# Designing a minibinder for an IPExxxVDY family protein

The target was an IPExxxVDY family protein from unclassified Bacteroidota.

Target sequence: MPRKHTLAYVSQEEYRVIAIISSLKDYRFTFFLNQVLGIDLIHYDDIAYARSGDVMCTYSWFCFHDAQLHTNYYLISNKHSGGALLATVKEADYLLLIKNLTDPDRVKQLVSDIRTITNVVTAFEVQPQSVKDMNALLDTNENHEMEQLMKK

Starting binder: SEEEILEKFIAFLEPTIARIEERMAEIVEILEEQGGELTDKQIAQYKKSYAIAQENLADAQEQLAEAQEELAEVRARQ

Predicted structure:
């Protein structure tokens, strides 16, 4: 049945989320992540996100669209002096968001591959439903992607 | 090798820096050519984006300098 889309819709079920603990700076970590996963994350403008208390913080944001698999990858720093992007995983330095992972069983392989990167302490999957503000982050991410790729 | 990894990382950083510089130039061009047609909110947003890009440029340039120093140290140890 056809569906009408009058408002932006974000489904957590389309996303897998990997939290990463690493002392690597963002460009160096992204470089190794690209090599290990065979992807091409590219730097765009930082994503702006307002946490409770109305403090707007910005976080480094990298994006790659795999046209063959229709899978989107987003690498976002979780650390800022004004607070973590996702407080429930405040120990993580980076979040890897994956939209439309065609083989959802592959997330464990992705986590295993990320853990092979020198100076990655660990990586683990975060269940989106376990994060209070996940829908707000995902909505913000999709709006940011639209702005960056459409050159507003 | 450690040397090859650093060389590839430097080769990754250089186009990244170029993209940040290109974004900054694009923002300047928009403000100069279309500024009279933009709302006050749009102008403020472009100015903020420019400031953030300046910070990212400085950080990427710092990481490039660090990588170049590491490469020089690796080559000196050989």
């Amino acid at each position: 049945m056809p569906r009408k889309h009058t408002l932006a819709y974000v489904s957590q079920e389309e996303y897998r989320v990997i939290a990463i603990i690493s002392s690597l700076k963002d460009y160096r970590f992204t470089f190794f992540l690209n090599q290990v996963l065979g992807i091409d994350l590219i730097h765009y403008d930082d994503i702006a996100y307002a946490r409770s208390g109305d403090v707007m913080c910005t976080y480094s944001w990298f994006c790659f669209h795999d046209a063959q698999l229709h899978t989107n990858y987003y690498l976002i720093s979780n650390k800022h002096s004004g607070g973590a992007l996702l407080a429930t995983v405040k120990e993580a330095d980076y979040l890897l968001l994956i939209k439309n992972l065609t083989d959802p069983d592959r997330v464990k392989q992705l986590v295993s591959d990320i853990r092979t990167i020198t100076n990655v302490v660990t990586a683990f999957e975060v269940q989106p439903q376990s994060v209070k503000d996940m829908n707000a982050l995902l909505d913000t991410n999709e709006n940011h992607e639209m702005e960056q790729l459409m050159k507003k | 090798s450690e040397e090859e990894i650093l060389e590839k990382f430097i080769a990754f950083l250089e186009p990244t820096i170029a993209r940040i510089e290109e974004r900054m130039a694009e923002i300047v061009e928009i403000l100069e050519e279309q500024g009279g047609e933009l709302t006050d909110k749009q102008i403020a947003q472009y100015k903020k984006s420019y400031a953030i890009a300046q910070e990212n440029l400085a950080d990427a340039q710092e990481q490039l300098a660090e990588a170049q120093e590491e490469l020089a140290e690796v080559r000196a140890r050989q």

All structures and binding effects described here were computed, not measured in a laboratory.

## Around the target's Tyr27 and Phe31

The first design was F9E/F12A/R23Q/N56V. The binder's Phe9 had rested against the target's Tyr27, Arg28 and Phe31, and Phe12 against Tyr27, Thr30 and Phe31. Binder Arg23 had paired with target Asp45, while Asn56 touched His43 and hydrogen-bonded to Asp46. Modeling suggested a large loss of affinity, with no reliable pose. Stripping two rings from an aromatic patch probably contributed.

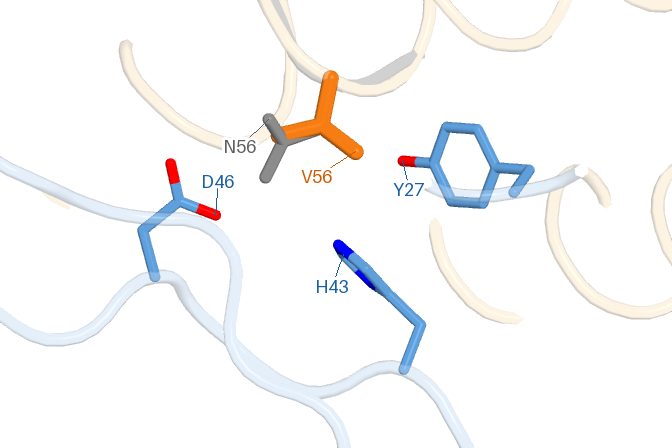
N56V overlaid on the starting pose near Tyr27, His43 and Asp46, with the old side chain gray, the new one orange and target residues blue. Here and below, any dashes link polar atoms that lie close in one sampled model; a bond that most other predictions lack is treated as absent in the text.

F9E/F12I/R19K/Q63D changed the same phenylalanines, plus Arg19, which touched target Ile42, and Gln63, which lay against target Lys25 and Tyr27 and hydrogen-bonded to Asp26. Introducing these swaps sharply lowered predicted affinity and left the placement uncertain. Glu9 would bring charge among rings, and Asp63 would face the like-charged Asp26.

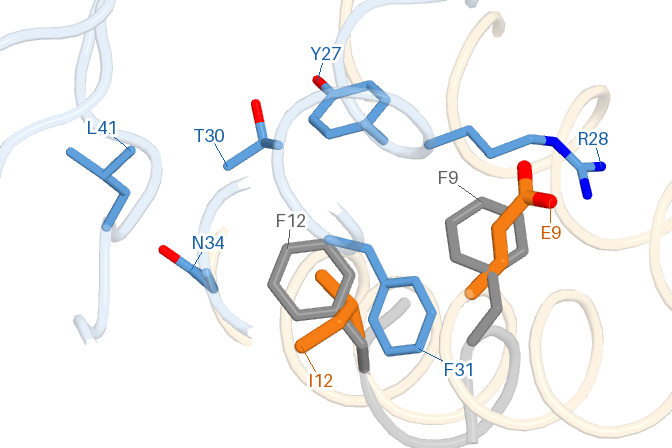
F12I and F9E overlaid on the starting pose near target Tyr27, Arg28, Thr30 and Phe31.

K8I/I52G/Q63Y/E66Y replaced Gln63 along with Lys8 (against target Phe31), Ile52 (against Asp46 and Thr58) and Glu66 (salt-bridged to Lys25). The combination greatly weakened modeled binding, and no convincing complex emerged. Tyrosines may have suited this polar edge poorly, and glycine tends to loosen helices.

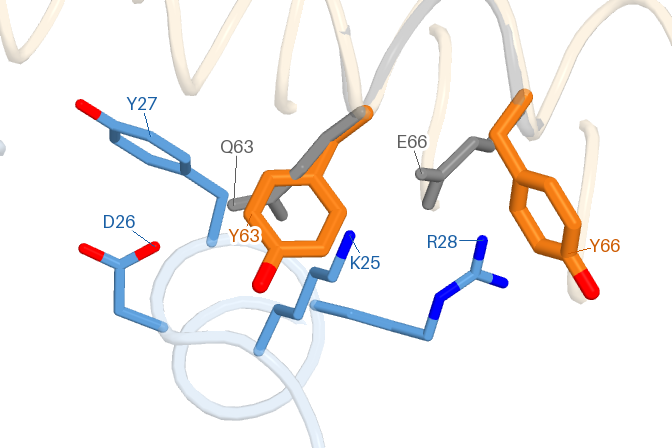
Q63Y and E66Y overlaid on the starting pose beside target Lys25 through Arg28.

## The target's Asp26 and the His43–Asp46 loop

I5E/R19K/R23D/D59N altered Ile5, which touched target Phe32, Arg19 and Arg23, which reached Ile42 and Asp45, and Asp59, which sat close to Asp26. Against the starting binder, the predicted advantage went to the variant, and it became the parent, the design on which further swaps were made.

Asn59 now hydrogen-bonded to Asp26. Glu5 still touched Phe32, while Lys19 and Asp23 had no lasting partners. Binder Ile52 met Asp45 and Asn56 hydrogen-bonded to Tyr27, although Phe12 and Thr16 drew away from that ring. Replacing acid–acid repulsion with a hydrogen bond seemed the likeliest benefit, but D59N was never tested alone.

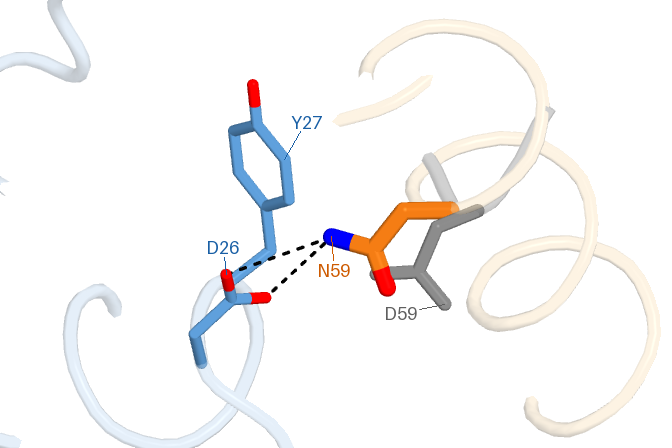
D59N with target Asp26 and Tyr27.

E26I/N56H changed the binder's Glu26, which had no steady partner, and Asn56, which bonded to target Tyr27 and touched His43. According to the structural model, binding decreased, so the parent stayed. His56 lay against His43 and hydrogen-bonded to Asp46, and Ile26 remained unengaged. Binder Thr16 regained Tyr27, but Ile52 left Asp45 and Glu66 packed less against Lys25. This mixed exchange did not clearly explain the decline.

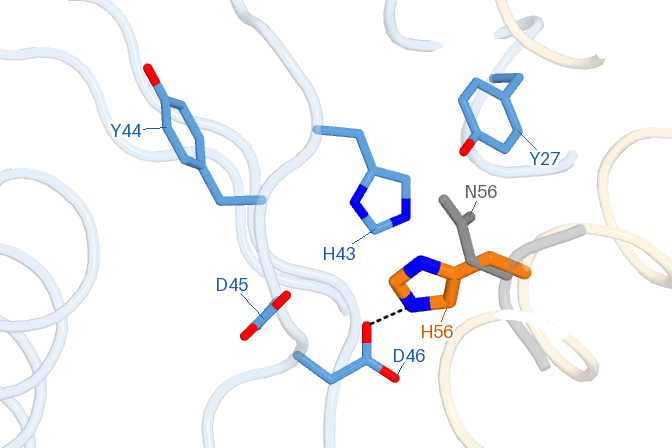
N56H with target Tyr27 and His43 through Asp46.

N56G/E70A removed the side chain of Asn56 and the acid of Glu70, which paired with target Arg28. Under this variant, interaction was predicted to be strongly disfavored. Gly56 only grazed Tyr27, and Ala70 held nothing. Binder Glu5 picked up Arg28 and Thr16 reached Tyr27 and His43, apparently too little compensation.

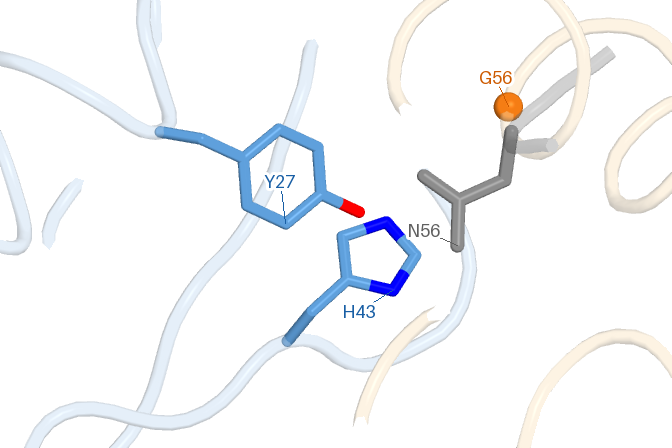
N56G with target Tyr27 and His43.

I52D/N56E put acids in place of Ile52, which leaned on target Asp45, and Asn56, beside Tyr27 and His43. Modeling suggested that the binder lost much of its affinity. Glu56 hydrogen-bonded to both Tyr27 and His43, but Asp52 found no partner. Added negative charge near the target's Asp45 and Asp46 probably outweighed those bonds.

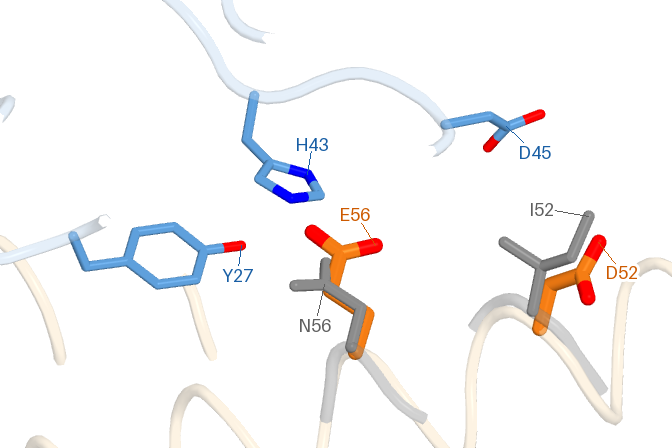
N56E and I52D with target Tyr27, His43 and Asp45.

I52A/A67M shortened Ile52 at target Asp45 and lengthened Ala67, which just brushed Arg28. Introducing the pair lowered computed affinity steeply, leaving no trustworthy pose. Alanine may have been too short to reach the loop, or methionine too bulky beside Arg28.

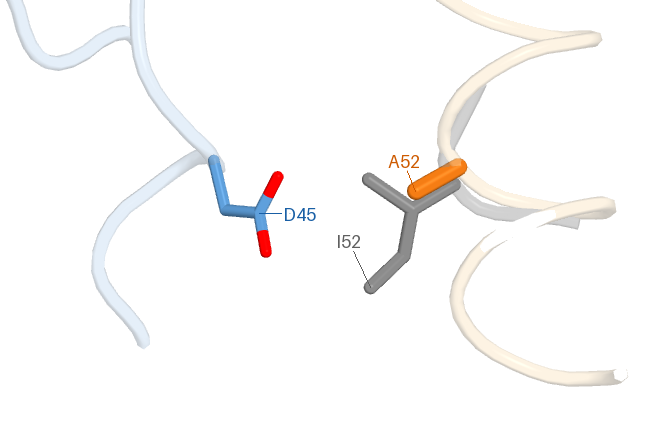
I52A overlaid on the parent's pose near target Asp45.

## The target's Lys25–Phe32 stretch and the interface rim

E5L/K8F/T16F/A60F changed Glu5 and Lys8, against target Phe32 and Phe31, and Thr16 and Ala60, respectively grazing and resting on Tyr27. These hydrophobic swaps markedly weakened predicted binding, and the model could not place the binder reliably. New rings at positions 16 and 60 may have crowded Tyr27.

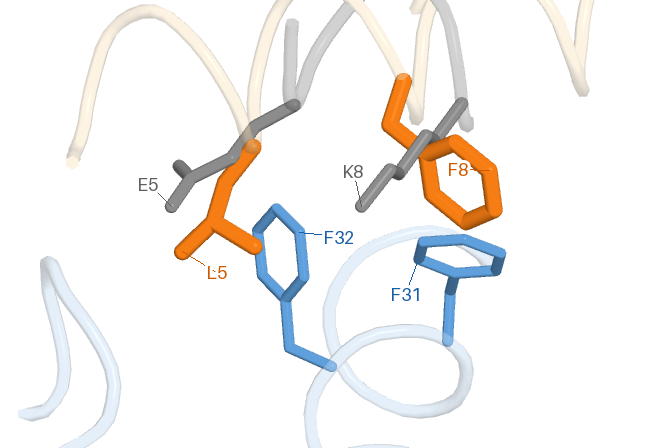
E5L and K8F with target Phe31 and Phe32.

L13V/E66R/A67L/E70L altered Leu13, against target Tyr27, Ala67, near Arg28, and the glutamates paired with Lys25 and Arg28. The computed comparison favored the parent by a wide margin. The binder adopted another pose, in which none of the new residues held the target. Losing the charge match to that basic edge was a plausible cause.

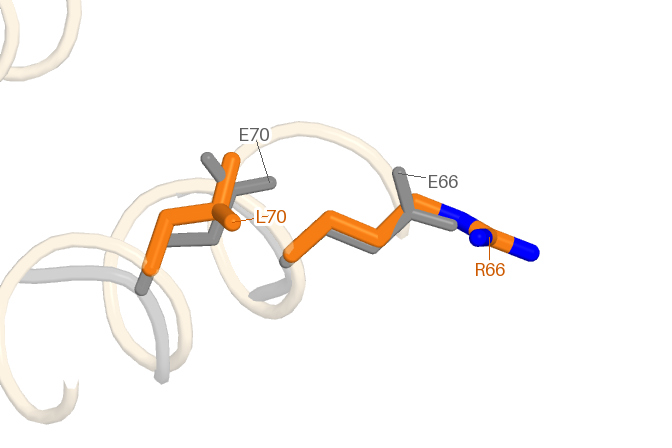
E66R and E70L, with the parent laid onto the variant's pose and no target residue near enough to draw.

E5D/F9H/N56T/Q63H changed Glu5 at target Phe32, Phe9 in the aromatic patch, Asn56 at Tyr27, and Gln63, whose amide bonded to Asp26 and the backbone of Tyr27 and Arg28. According to the model, binding decreased greatly, with no settled pose. Histidine probably matched neither phenylalanine's hydrophobicity nor glutamine's bonding geometry.

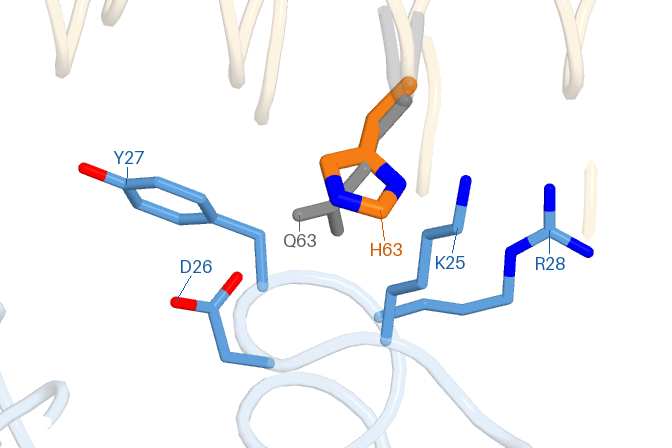
Q63H overlaid on the parent's pose beside target Lys25 through Arg28.

A60G/Q63V trimmed Ala60, whose methyl group touched target Tyr27, and replaced Gln63 beside it. Interaction was predicted to be heavily disfavored, and the arrangement was unresolved. Valine could not supply glutamine's side-chain hydrogen bonds, and both new residues are poorer helix formers, which likely compounded the loss.

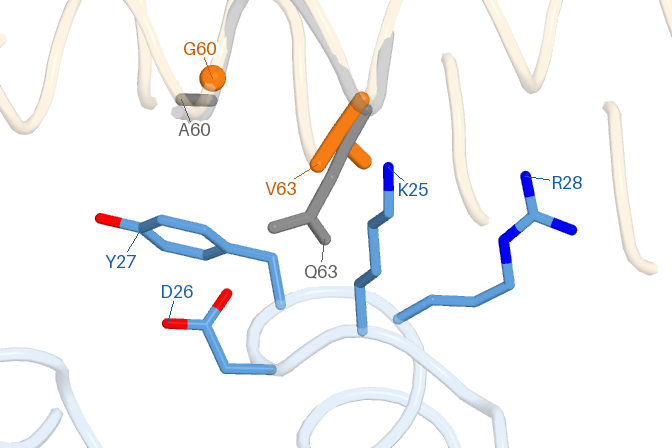
Q63V and A60G overlaid on the parent's pose beside target Lys25 through Arg28.

Q45I/A67M changed the binder's Gln45, which had no regular partner, and Ala67, at the fringe of target Arg28. Modeling suggested a severe drop in affinity, without a dependable pose. The parent's contacts explained little, though a second loss involving A67M cast suspicion on bulk there.

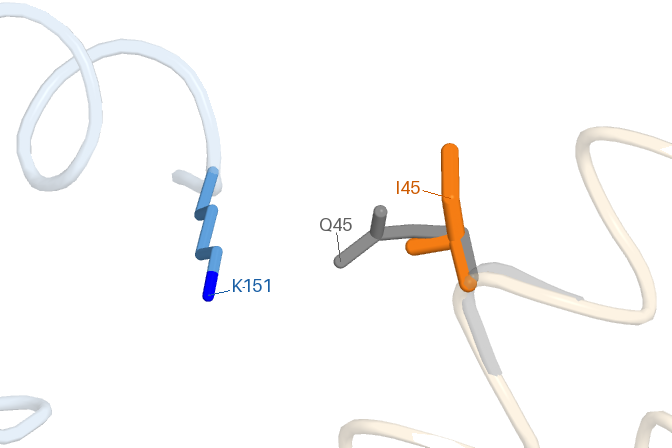
Q45I overlaid on the parent's pose near target Lys151.

F9T/E70H replaced Phe9, against target Tyr27, Arg28 and Phe31, and Glu70, paired with Arg28. Introducing them cut predicted affinity sharply. The binder shifted to a different pose, with neither new residue engaged. Both old side chains had held Arg28, so that anchor was probably lost.

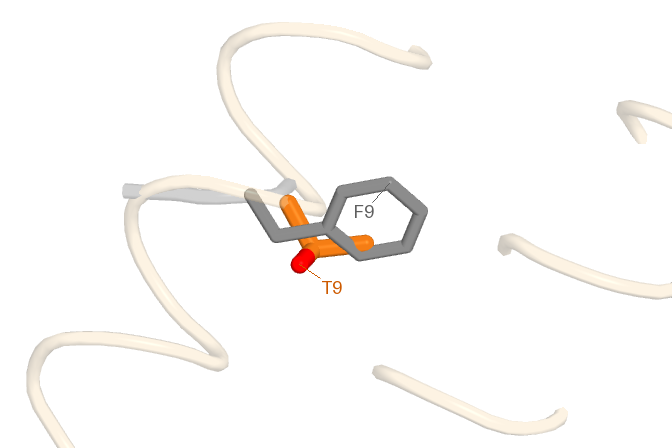
F9T, with the parent laid onto the variant's pose and no target residue near enough to draw.

F9V/L13A shrank Phe9 and Leu13, neighbors a helical turn apart that both touched target Tyr27. These smaller side chains left modeled binding far weaker and the pose undetermined. Hydrophobic character alone seemed insufficient without the volume to cover the target's rings.

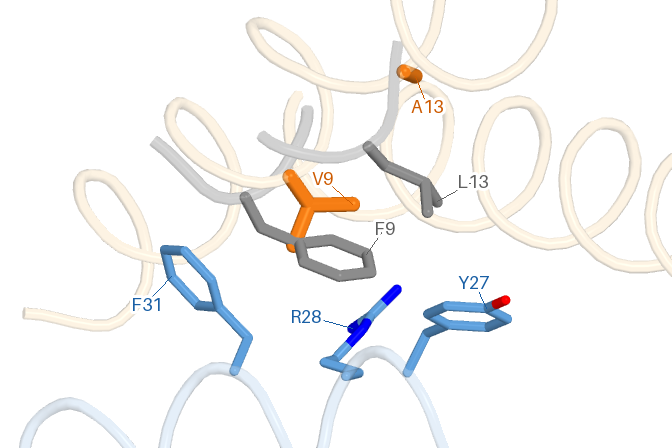
F9V and L13A overlaid on the parent's pose near target Tyr27, Arg28 and Phe31.

K8E/L13I/A60L/E66F changed Lys8 at target Phe31, Leu13 and Ala60 at Tyr27, and Glu66 at Lys25. The predicted advantage lay heavily with the parent, and the variant had no credible pose. Leu60 may have crowded Tyr27, while Phe66 could not form a salt bridge.

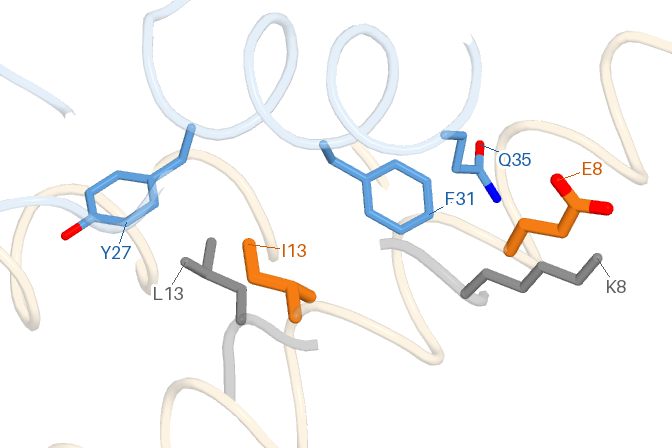
K8E and L13I with target Tyr27, Phe31 and Gln35.

## The target's Asp45, Asp46 and Phe31

I52N/N56H replaced Ile52, against target Asp45, and Asn56, which bonded to Tyr27 and touched His43. According to the structural model, binding increased, and this design became the parent.

Asn52 hydrogen-bonded to both the side chain and backbone of Asp46. His56 also bonded to Asp46 while resting against His43. Binder Ser49 gained hydrogen bonds to Asp45 and Lys151, and Thr16 returned to Tyr27. Polar donors apparently suited this acidic loop. Because N56H had fared worse alongside E26I, the gain may have come from Asn52 or from the pairing, though neither swap was isolated.

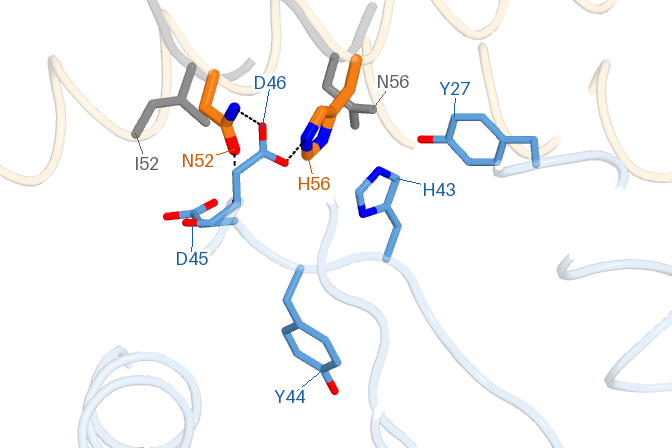
N56H and I52N with target Tyr27 and His43 through Asp46.

K8M/F12R changed Lys8 and Phe12, both lying against target Phe31. Under this variant, interaction was predicted to be strongly disfavored. Met8 kept the Phe31 contact, but Arg12 paired with Asp40 instead. Farther away, binder Ser49 lost its bonds and Asn52 released the Asp46 backbone. The new salt bridge seemingly could not replace aromatic packing.

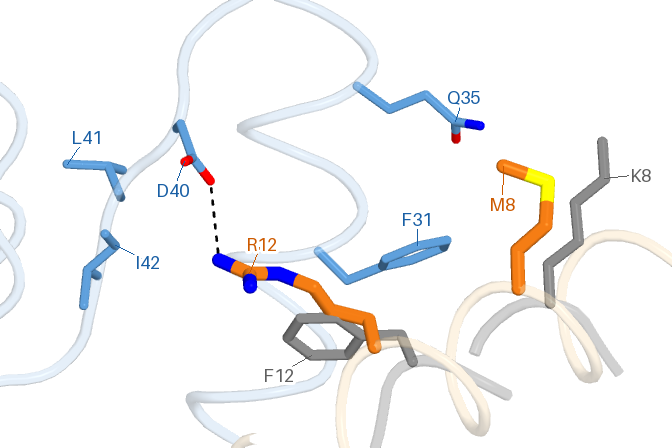
F12R and K8M with target Phe31, Gln35 and Asp40 through Ile42.

## What this target wants from a binder

The best design carried I5E/R19K/R23D/I52N/N56H/D59N. It was predicted to bind far better than the starting binder, with a confidently modeled interface.

Final binder: SEEEELEKFIAFLEPTIAKIEEDMAEIVEILEEQGGELTDKQIAQYKKSYANAQEHLANAQEQLAEAQEELAEVRARQ

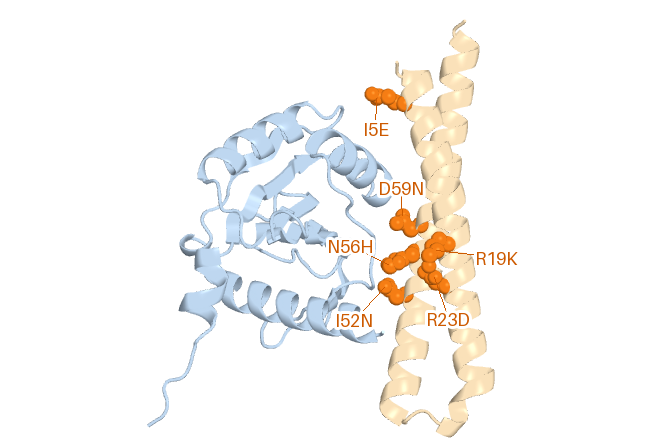
The final complex, with the target pale blue, the binder pale orange and side chains changed from the start as orange spheres.

Since swaps always came in groups, preferences at single positions remained inferences. On the binder's first helix, the predictions favored large hydrophobic side chains over the target's Tyr27 and Phe31: Phe9, Phe12 and Leu13. On the second, they favored a small Ala60 against Tyr27, Gln63 bonding to Asp26 and the adjoining backbone, and Glu66 and Glu70 opposite Lys25 and Arg28. Facing the target's acids, they favored hydrogen-bond donors: Asn59 for Asp26, Asn52 with His56 for Asp46, and Ser49 for Asp45.

The predictions argued against shrinking or charging the hydrophobic core, adding bulk at binder positions 60 and 67, placing glycine in the second helix, removing the glutamates at the basic edge, and setting acids at positions 52, 56, 59 or 63, close to the target's aspartates.